A largely helical site that mixes aliphatic side chains with arginine and glutamate poses a double problem: a binder must cover the greasy surface without stranding the charges. The target here was such a site, on a DUF721 domain-containing protein from the Patescibacteria group, and the binder was an antibody Fv. Structures and effects on binding were all predictions, plausible at best and never measured.

Target sequence: MSLEPIRRFLPRAIQTAGIAEQVTAARVLFEAKQSLVRLWGEEKAAYVEMVSFAEGTLKIASRAGAALQELKMQTVRFQNDVNRVLGGKVVKKILLVNK

Starting antibody: VH: QVQLVQSGAEVKKPGSSVKVSCKASGGTFSRSGFSWVRQAPGQGLEWMGGIDLLLDITNYAQKFQGRVTITADESTSTAYMELSSLRSEDTAVYYCARQFPLAYFHAMGVWGQGTTVTVSS VL: QSVLTQPPSVSEAPRQRVTISCSGSSSNIGKYDVNWYQQLPGKAPKLLIYYNDERPSGVSDRFSGSKSGTSASLAISGLQSEDEADYYCAASDSSRSGAVFGGGTQLTVL

Folding the sequences together gives this model.
Amino acid sequence: MSLEPIRRFLPRAIQTAGIAEQVTAARVLFEAKQSLVRLWGEEKAAYVEMVSFAEGTLKIASRAGAALQELKMQTVRFQNDVNRVLGGKVVKKILLVNK
Amino acid sequence: QVQLVQSGAEVKKPGSSVKVSCKASGGTFSRSGFSWVRQAPGQGLEWMGGIDLLLDITNYAQKFQGRVTITADESTSTAYMELSSLRSEDTAVYYCARQFPLAYFHAMGVWGQGTTVTVSS
Amino acid sequence: QSVLTQPPSVSEAPRQRVTISCSGSSSNIGKYDVNWYQQLPGKAPKLLIYYNDERPSGVSDRFSGSKSGTSASLAISGLQSEDEADYYCAASDSSRSGAVFGGGTQLTVL
Repeated sequence: MSLEPIRRFLPRAIQTAGIAEQVTAARVLFEAKQSLVRLWGEEKAAYVEMVSFAEGTLKIASRAGAALQELKMQTVRFQNDVNRVLGGKVVKKILLVNK
Repeated sequence: QVQLVQSGAEVKKPGSSVKVSCKASGGTFSRSGFSWVRQAPGQGLEWMGGIDLLLDITNYAQKFQGRVTITADESTSTAYMELSSLRSEDTAVYYCARQFPLAYFHAMGVWGQGTTVTVSS
Repeated sequence: QSVLTQPPSVSEAPRQRVTISCSGSSSNIGKYDVNWYQQLPGKAPKLLIYYNDERPSGVSDRFSGSKSGTSASLAISGLQSEDEADYYCAASDSSRSGAVFGGGTQLTVL
């Protein structure tokens, strides 16, 4: 799995003022995808997108309603695994969005 | 286990540069973040800057901007910090640290042993 | 000239409890998690607390952290002579593009 680098935010002085939040979000999204790969395997995990992370909320989207429904049923297990890797209660809420 | 081993002590003249190495073993080097922190004799800890190898980001404390360069060599699993235009006030122990559990701006979970740099007048 | 303010020293008797304060601002502790480091004499710093109140594996539960508003606190219960060390708080700071440390607190166990 690859996340686009945050590099496009670094050359701008205004963007560097919020860099800690952007770095945290990028790392949370990366680790959340890895956690889902551990739970579902890479092929099935590819049906969902880790969209954003802010203020404890991880937003996840998919065009596959079945994948969202399955993730909804496993939310506690998934959230616990992500937080285990992150070393604490970083993800506090998961928001699922159908696209 | 992640271990960080730094290069040996250096004695430098004012106006010169020093480059300290920090070799990491264990863990995944290419997805890690590292910070450099110094401590002058009898003084506290001072963050100098850091590098995030997953995100390809380098950031420096304002005080050191223009004098410090932080780099890494993935083939040798080694991070570097170079400080130029040395002054006597740069006499300190220089530490590298691996960021935990996330890179960049997060806790410094594993520390190197420190490298003493003495800038003689 | 540290960004985060700590008392320079604290002391307390063995087996008692001590707290070490760390005062910041809305640009650092008010926005970001606080970490604490222990530095034994002559040693490199060691991570003691991260995410305000989490302990790494191997750190005694005698150490605890908390955060309220723009201030944080490290508490050490059951004080022992081996707790004599310097203690530093740290956090990210949005106005300085990086991490900032407190000035450090020297703990003496009398």

Numbering is sequential along each chain; residues marked VH or VL are the antibody's, and all others the target's. Initially, VH loops lay against the helix carrying Val23, Arg27 and Phe30, while VL reached Glu21 and the loop around Gly87. Each design was built on and compared with the best so far, the template.

## Design 1

Changing VH leucine 54 to valine and VH phenylalanine 105 to glutamine greatly reduced predicted binding. VH Leu54 had rested against Arg27 and Phe30, and VH Phe105 against Ile19 and Ala20. No reliable complex emerged, but shortening one hydrophobic side chain and making the other polar could have weakened both patches.

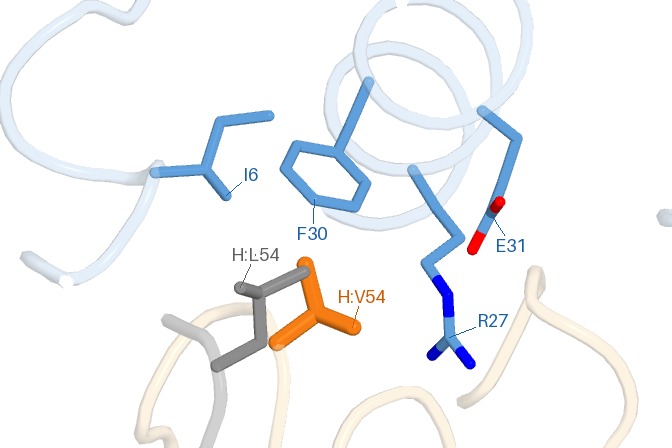
VH leucine 54 to valine near Arg27 and Phe30, with the old side chain gray, the new orange and target residues blue. Dashes in these pictures mark polar contacts in a single prediction; only those that persist from model to model count as bonds in the text.

## Design 2

With VH serine 32 to glutamate and VH isoleucine 57 to asparagine, the antibody was predicted to bind far more weakly. VH Ser32 had only grazed Arg27, while VH Ile57 touched Leu10. Glutamate might have paired with the arginine, but the uncertain model could not support that, and asparagine was probably a poor partner for leucine.

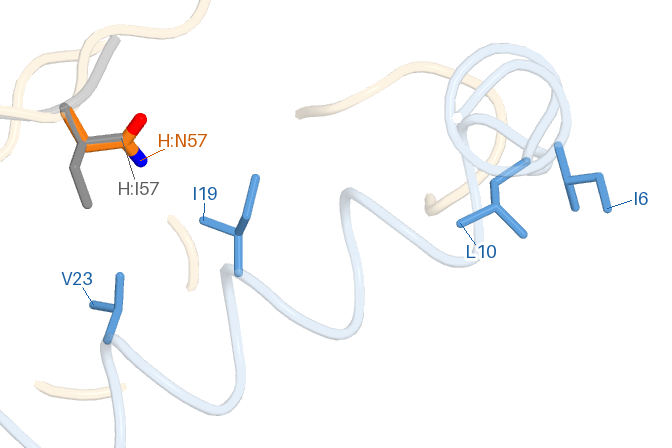
VH isoleucine 57 to asparagine, with Leu10, Ile19 and Val23.

## Design 3

VH alanine 103 to leucine, together with VL alanine 99 to serine, was far inferior by the score. VH Ala103 had brushed Arg27, and VL Ala99 had no persistent target contact. Such sparse contacts, with no dependable new structure, left the loss unexplained.

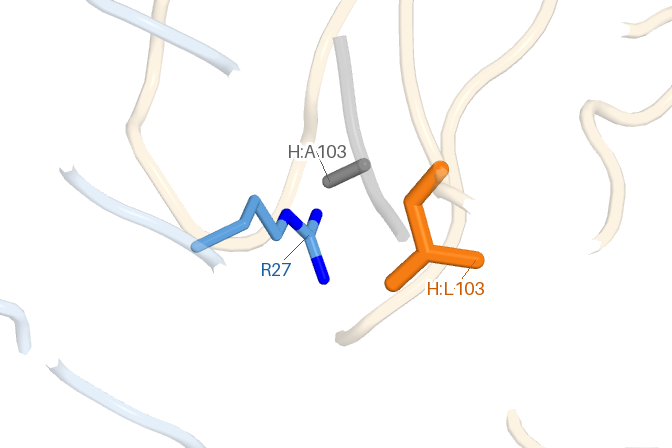
VH alanine 103 to leucine beside Arg27.

## Design 4

Predicted binding was reduced by VH leucine 54 to tyrosine with VL tyrosine 51 to asparagine. VL Tyr51 had hydrogen-bonded to the Leu86 backbone and covered Leu86, Gly87, Gly88 and Val90. The new arrangement was unresolved; asparagine may have covered too little, or a ring at VH 54 fitted poorly beside Arg27 and Phe30.

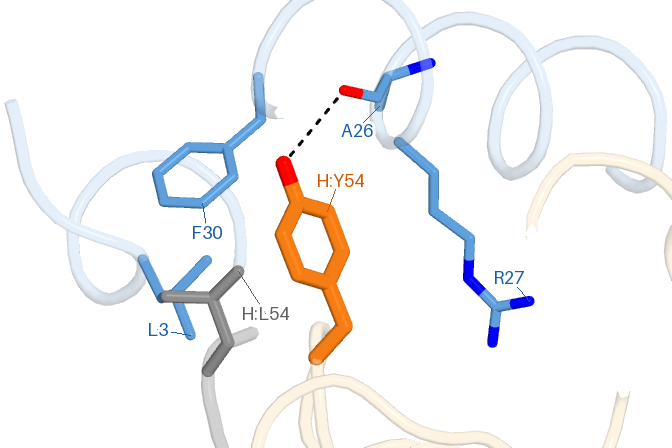
VH leucine 54 to tyrosine, with Ala26, Arg27 and Phe30.

## Design 5

VH isoleucine 57 to leucine and VL tyrosine 50 to alanine gave a design predicted to bind much more weakly. The first merely moved a branch near Leu10. The second removed a framework ring that lay against Gly87 and hydrogen-bonded to its backbone. That was the larger chemical change, though without a trustworthy complex neither could be blamed.

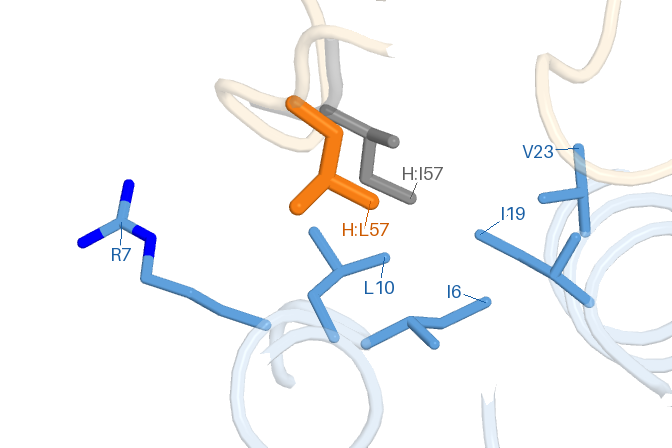
VH isoleucine 57 to leucine near Leu10, Ile19 and Val23, with the variant laid onto the template's pose.

## Design 6

The pairing of VH aspartate 52 to glutamate and VL tyrosine 51 to threonine was inferior by the score. VH Asp52 had formed a salt bridge with Arg27. Although the binding geometry was uncertain, an extra methylene could have misplaced the carboxylate, and threonine was probably too short to span the Leu86 to Val90 loop.

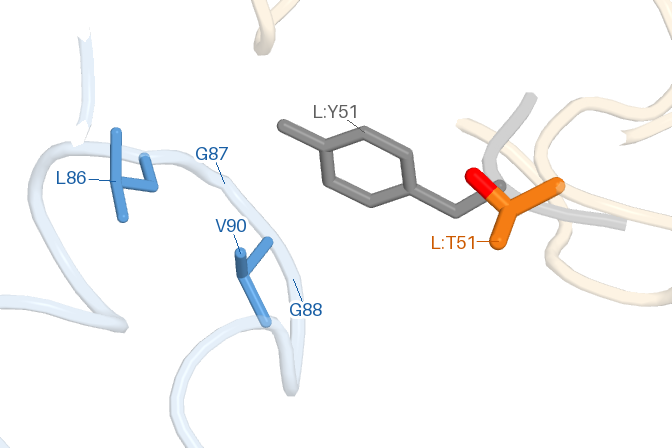
VL tyrosine 51 to threonine against Leu86, Gly87, Gly88 and Val90.

## Design 7

Predicted binding fell steeply with VH isoleucine 57 to proline and VL serine 92 to methionine. The Fv could no longer be placed convincingly. Proline may have distorted the loop facing Leu10, while methionine added bulk where VL Ser92 had just reached Ala20.

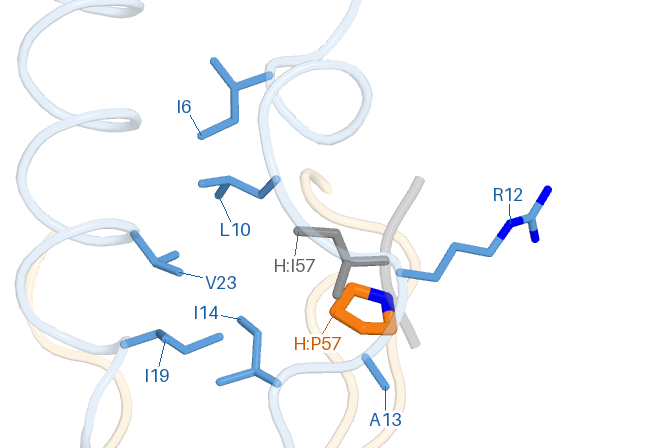
VH isoleucine 57 to proline, with Leu10, Ile14, Ile19 and Val23.

## Design 8

A design carrying VH isoleucine 57 to threonine and VH proline 101 to alanine was far inferior by the score. Threonine kept the branching but brought a hydroxyl toward Leu10. VH Pro101 had only skimmed Val85, Leu86 and Gly87, so any cost there may have come from loosening its loop; the model was too uncertain to tell.

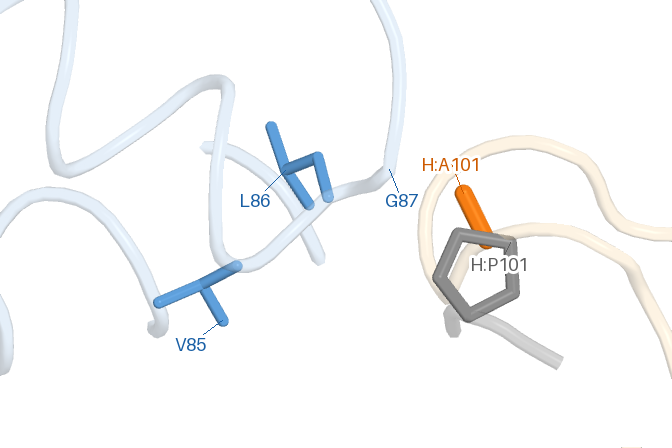
VH proline 101 to alanine beside Val85, Leu86 and Gly87.

## Design 9

After VL tyrosine 32 to phenylalanine and VL tyrosine 50 to methionine, predicted binding was sharply reduced. VL Tyr32 had lain against Ala20 and Glu21, hydrogen-bonding to the latter, which phenylalanine could not do. Methionine gave up the flat ring and hydroxyl facing Gly87. No credible complex showed which loss mattered.

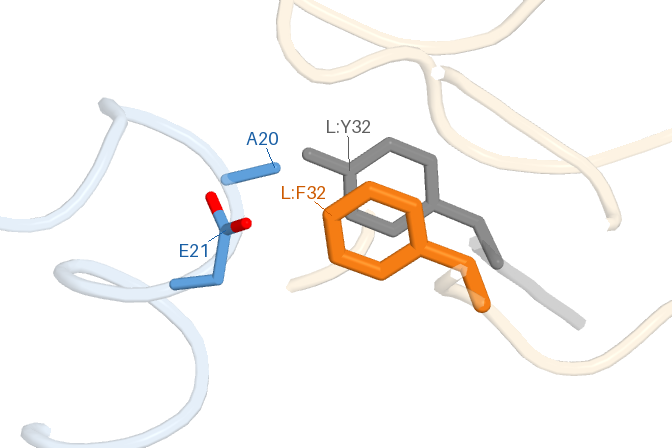
VL tyrosine 32 to phenylalanine, with Ala20 and Glu21.

## Design 10

VH phenylalanine 105 to isoleucine with VL lysine 31 to arginine was predicted to bind far more tightly, and became the template. VH Ile105 met Ala20 and Val23, where the ring had met Ile19 and Ala20. VL Arg31 preserved the salt bridge to Glu21.

Elsewhere, VH Ile57 reached Ile19 and VH Ala103 gained a hydrogen bond to Thr24 involving backbone, while VL Tyr51 stopped leaning on Leu86. A compact aliphatic side chain may have let the helix settle closer, but arginine's broader charged group could equally have helped.

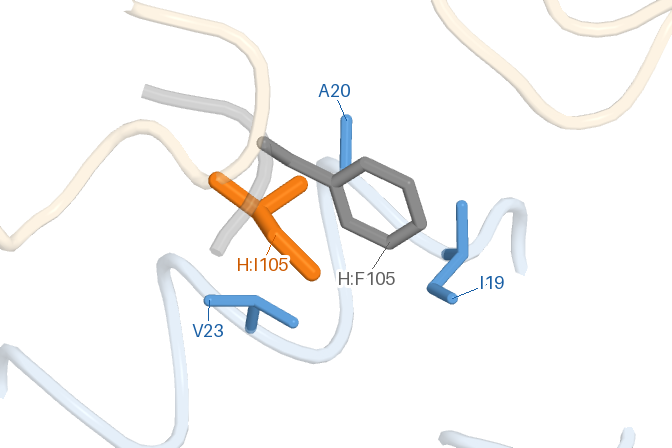
VH phenylalanine 105 to isoleucine among Ile19, Ala20 and Val23.

## Design 11

Predicted binding improved with VL tyrosine 50 to phenylalanine and VL tyrosine 51 to methionine, and both were carried into the template. Their hydrogen bonds to the Gly87 and Leu86 backbone disappeared. VL Phe50 only brushed Gly87 and Gly88, while VL Met51 still covered Gly88 and Val90.

Meanwhile, VH Phe100 and VH Pro101 closed on Gly87, and VH Leu102 formed a main-chain hydrogen bond with Leu86. The target loop seemed to have exchanged VL partners for VH ones. The tyrosine hydroxyls were thus dispensable here, although earlier designs suggested that enough nonpolar bulk had to remain.

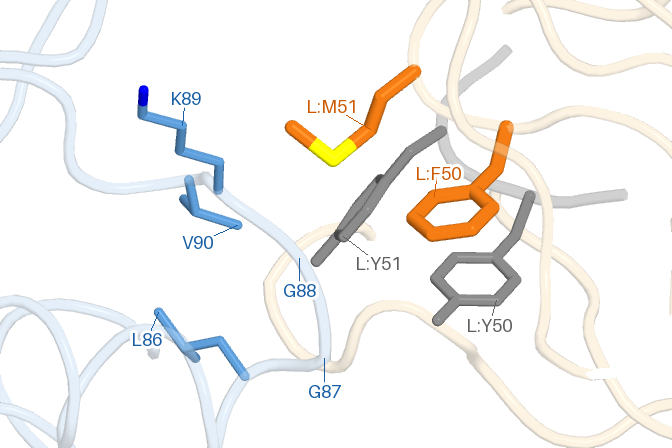
VL tyrosine 50 to phenylalanine and VL tyrosine 51 to methionine, along Leu86 to Val90.

## Design 12

VH leucine 54 to phenylalanine plus VL serine 92 to glycine was far inferior by the score, and yielded no secure placement. Glycine removed only a faint contact with Ala20, though it could have loosened its loop. With valine, tyrosine and phenylalanine all in losing pairs, leucine's shape perhaps best suited Arg27 and Phe30.

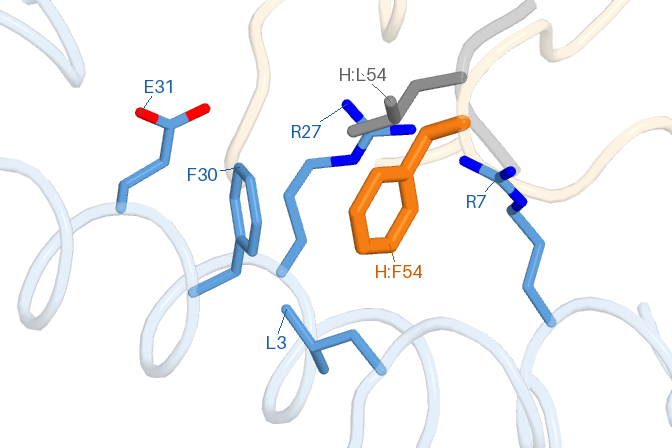
VH leucine 54 to phenylalanine near Arg27, Phe30 and Glu31.

## Design 13

The antibody was predicted to bind much more weakly with VH arginine 31 to lysine and VL tyrosine 32 to arginine. VH Arg31 had lain on Phe30, made a backbone hydrogen bond with Arg27 and, by now, bridged to Glu31. Both replacements offered positive charge near glutamates, yet the complex was ill defined, suggesting that charge alone was insufficient.

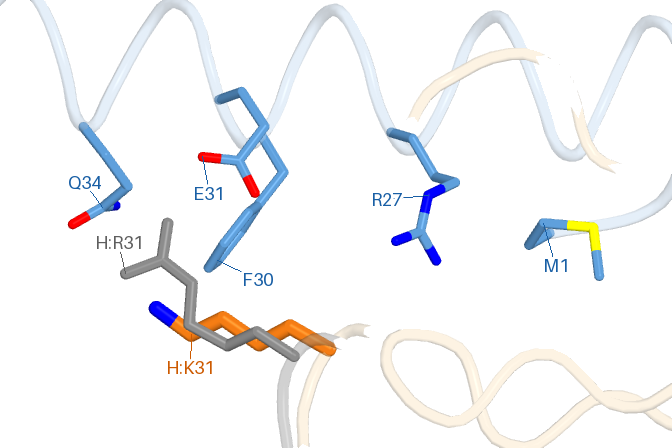
VH arginine 31 to lysine, with Arg27, Phe30 and Glu31.

## Design 14

Combining VH isoleucine 57 to arginine with VH leucine 102 to phenylalanine strongly reduced predicted binding. VH Ile57 had come to rest on Ile19 and Val23, an unpromising place for a charge. VH Leu102 had touched and hydrogen-bonded to both Arg27 and Leu86. A rigid ring might have crowded that junction, though no firm structure showed it.

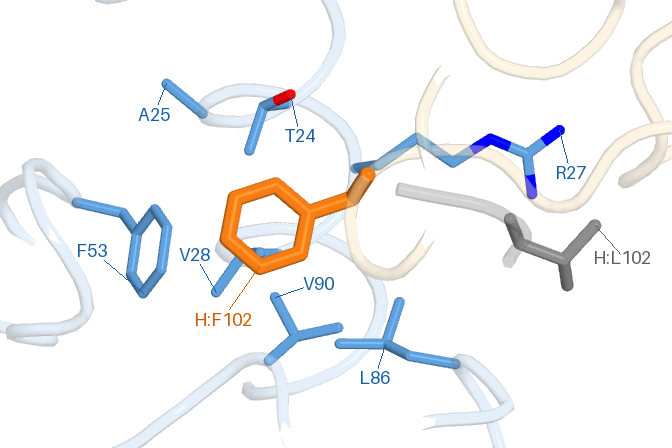
VH leucine 102 to phenylalanine near Arg27, Val28 and Leu86, with the variant laid onto the template's pose.

## Design 15

VH aspartate 52 to phenylalanine and VL serine 92 to phenylalanine proved far inferior by the score. The first removed the carboxylate paired with Arg27; the second put a ring where serine had scarcely met Ala20. Lost charge pairing or crowding could explain it, but the orientation remained doubtful.

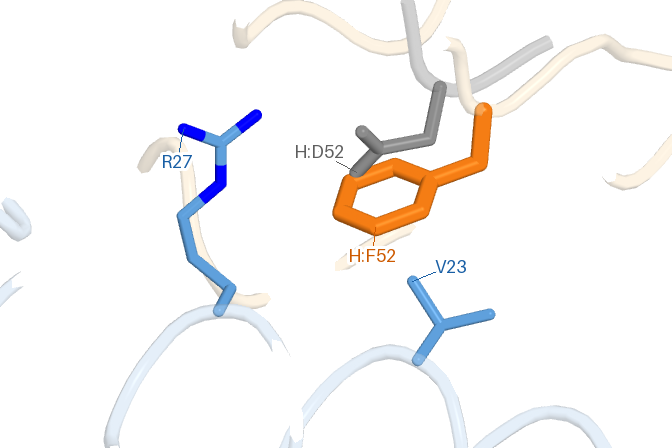
VH aspartate 52 to phenylalanine, with Val23 and Arg27.

## Design 16

With VH arginine 31 to lysine and VH leucine 55 to phenylalanine, predicted binding was greatly reduced. VH Lys31 retained the backbone hydrogen bond with Arg27 but lost Phe30 and the Glu31 salt bridge. VH Phe55 touched Ala26 and Arg27, abandoning leucine's contacts with Leu10 and Val23, and VL Met51 left Gly88. Both replacements kept their chemical class, so shape and reach probably mattered.

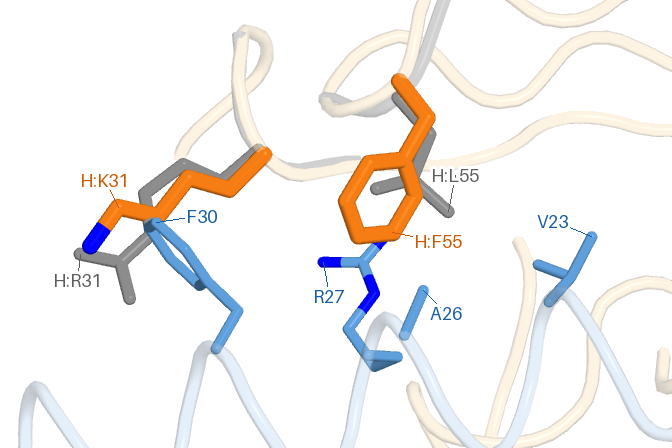
VH leucine 55 to phenylalanine and VH arginine 31 to lysine near Val23, Ala26, Arg27 and Phe30, with the old binder laid onto the new pose.

## Design 17

VH phenylalanine 100 to aspartate with VH proline 101 to leucine was predicted to bind far more weakly. Both original residues had pressed against Gly87. No clear binding mode remained; a carboxylate would probably suit that exposed backbone poorly, and losing proline could have reshaped the loop.

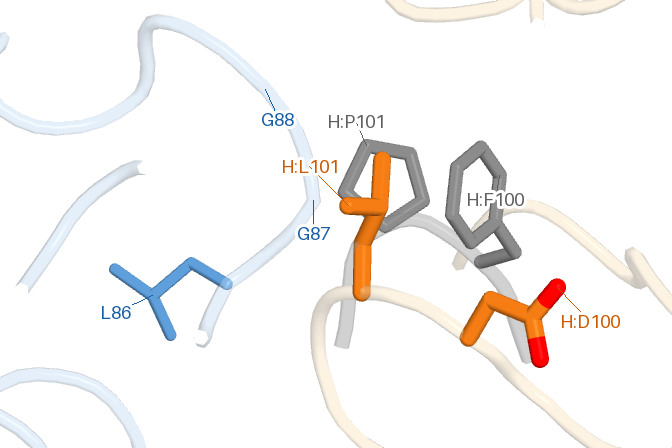
VH phenylalanine 100 to aspartate and VH proline 101 to leucine, beside Leu86, Gly87 and Gly88.

## What the predictions favored

Design 11 was the best overall, with a confidently modelled interface and predicted binding far better than at the start. It carried VH Ile105, VL Arg31, VL Phe50 and VL Met51.

Final antibody: VH: QVQLVQSGAEVKKPGSSVKVSCKASGGTFSRSGFSWVRQAPGQGLEWMGGIDLLLDITNYAQKFQGRVTITADESTSTAYMELSSLRSEDTAVYYCARQFPLAYIHAMGVWGQGTTVTVSS VL: QSVLTQPPSVSEAPRQRVTISCSGSSSNIGRYDVNWYQQLPGKAPKLLIFMNDERPSGVSDRFSGSKSGTSASLAISGLQSEDEADYYCAASDSSRSGAVFGGGTQLTVL

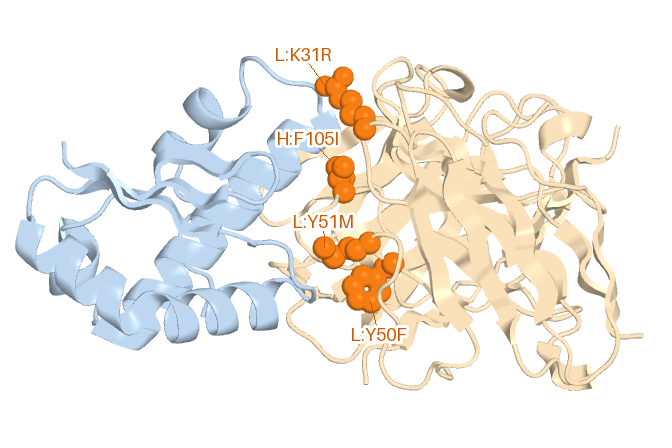
The final complex, with the target pale blue, the antibody pale orange and side chains differing from the start as orange spheres.

Replacements always came in pairs, so individual preferences remain inferences. Along the helix, the predictions favored aliphatic side chains: leucines at VH 54 and VH 55 over Phe30, Ala26 and Val23, and isoleucines at VH 57 and VH 105 around Ile19 and Val23. The charges were met by VH Asp52 at Arg27, VH Arg31 at Glu31, and VL Arg31 and VL Tyr32 at Glu21.

At the Leu86 to Val90 loop, the models favored VH Phe100 and VH Pro101 against Gly87, VH Leu102 bonded to the Leu86 main chain, and sizeable nonpolar residues at VL 50 and VL 51. They argued against rings in place of the VH leucines, polar residues on the aliphatic patch, short side chains at VL 50 and VL 51, and assuming that one residue could stand in for another of the same charge.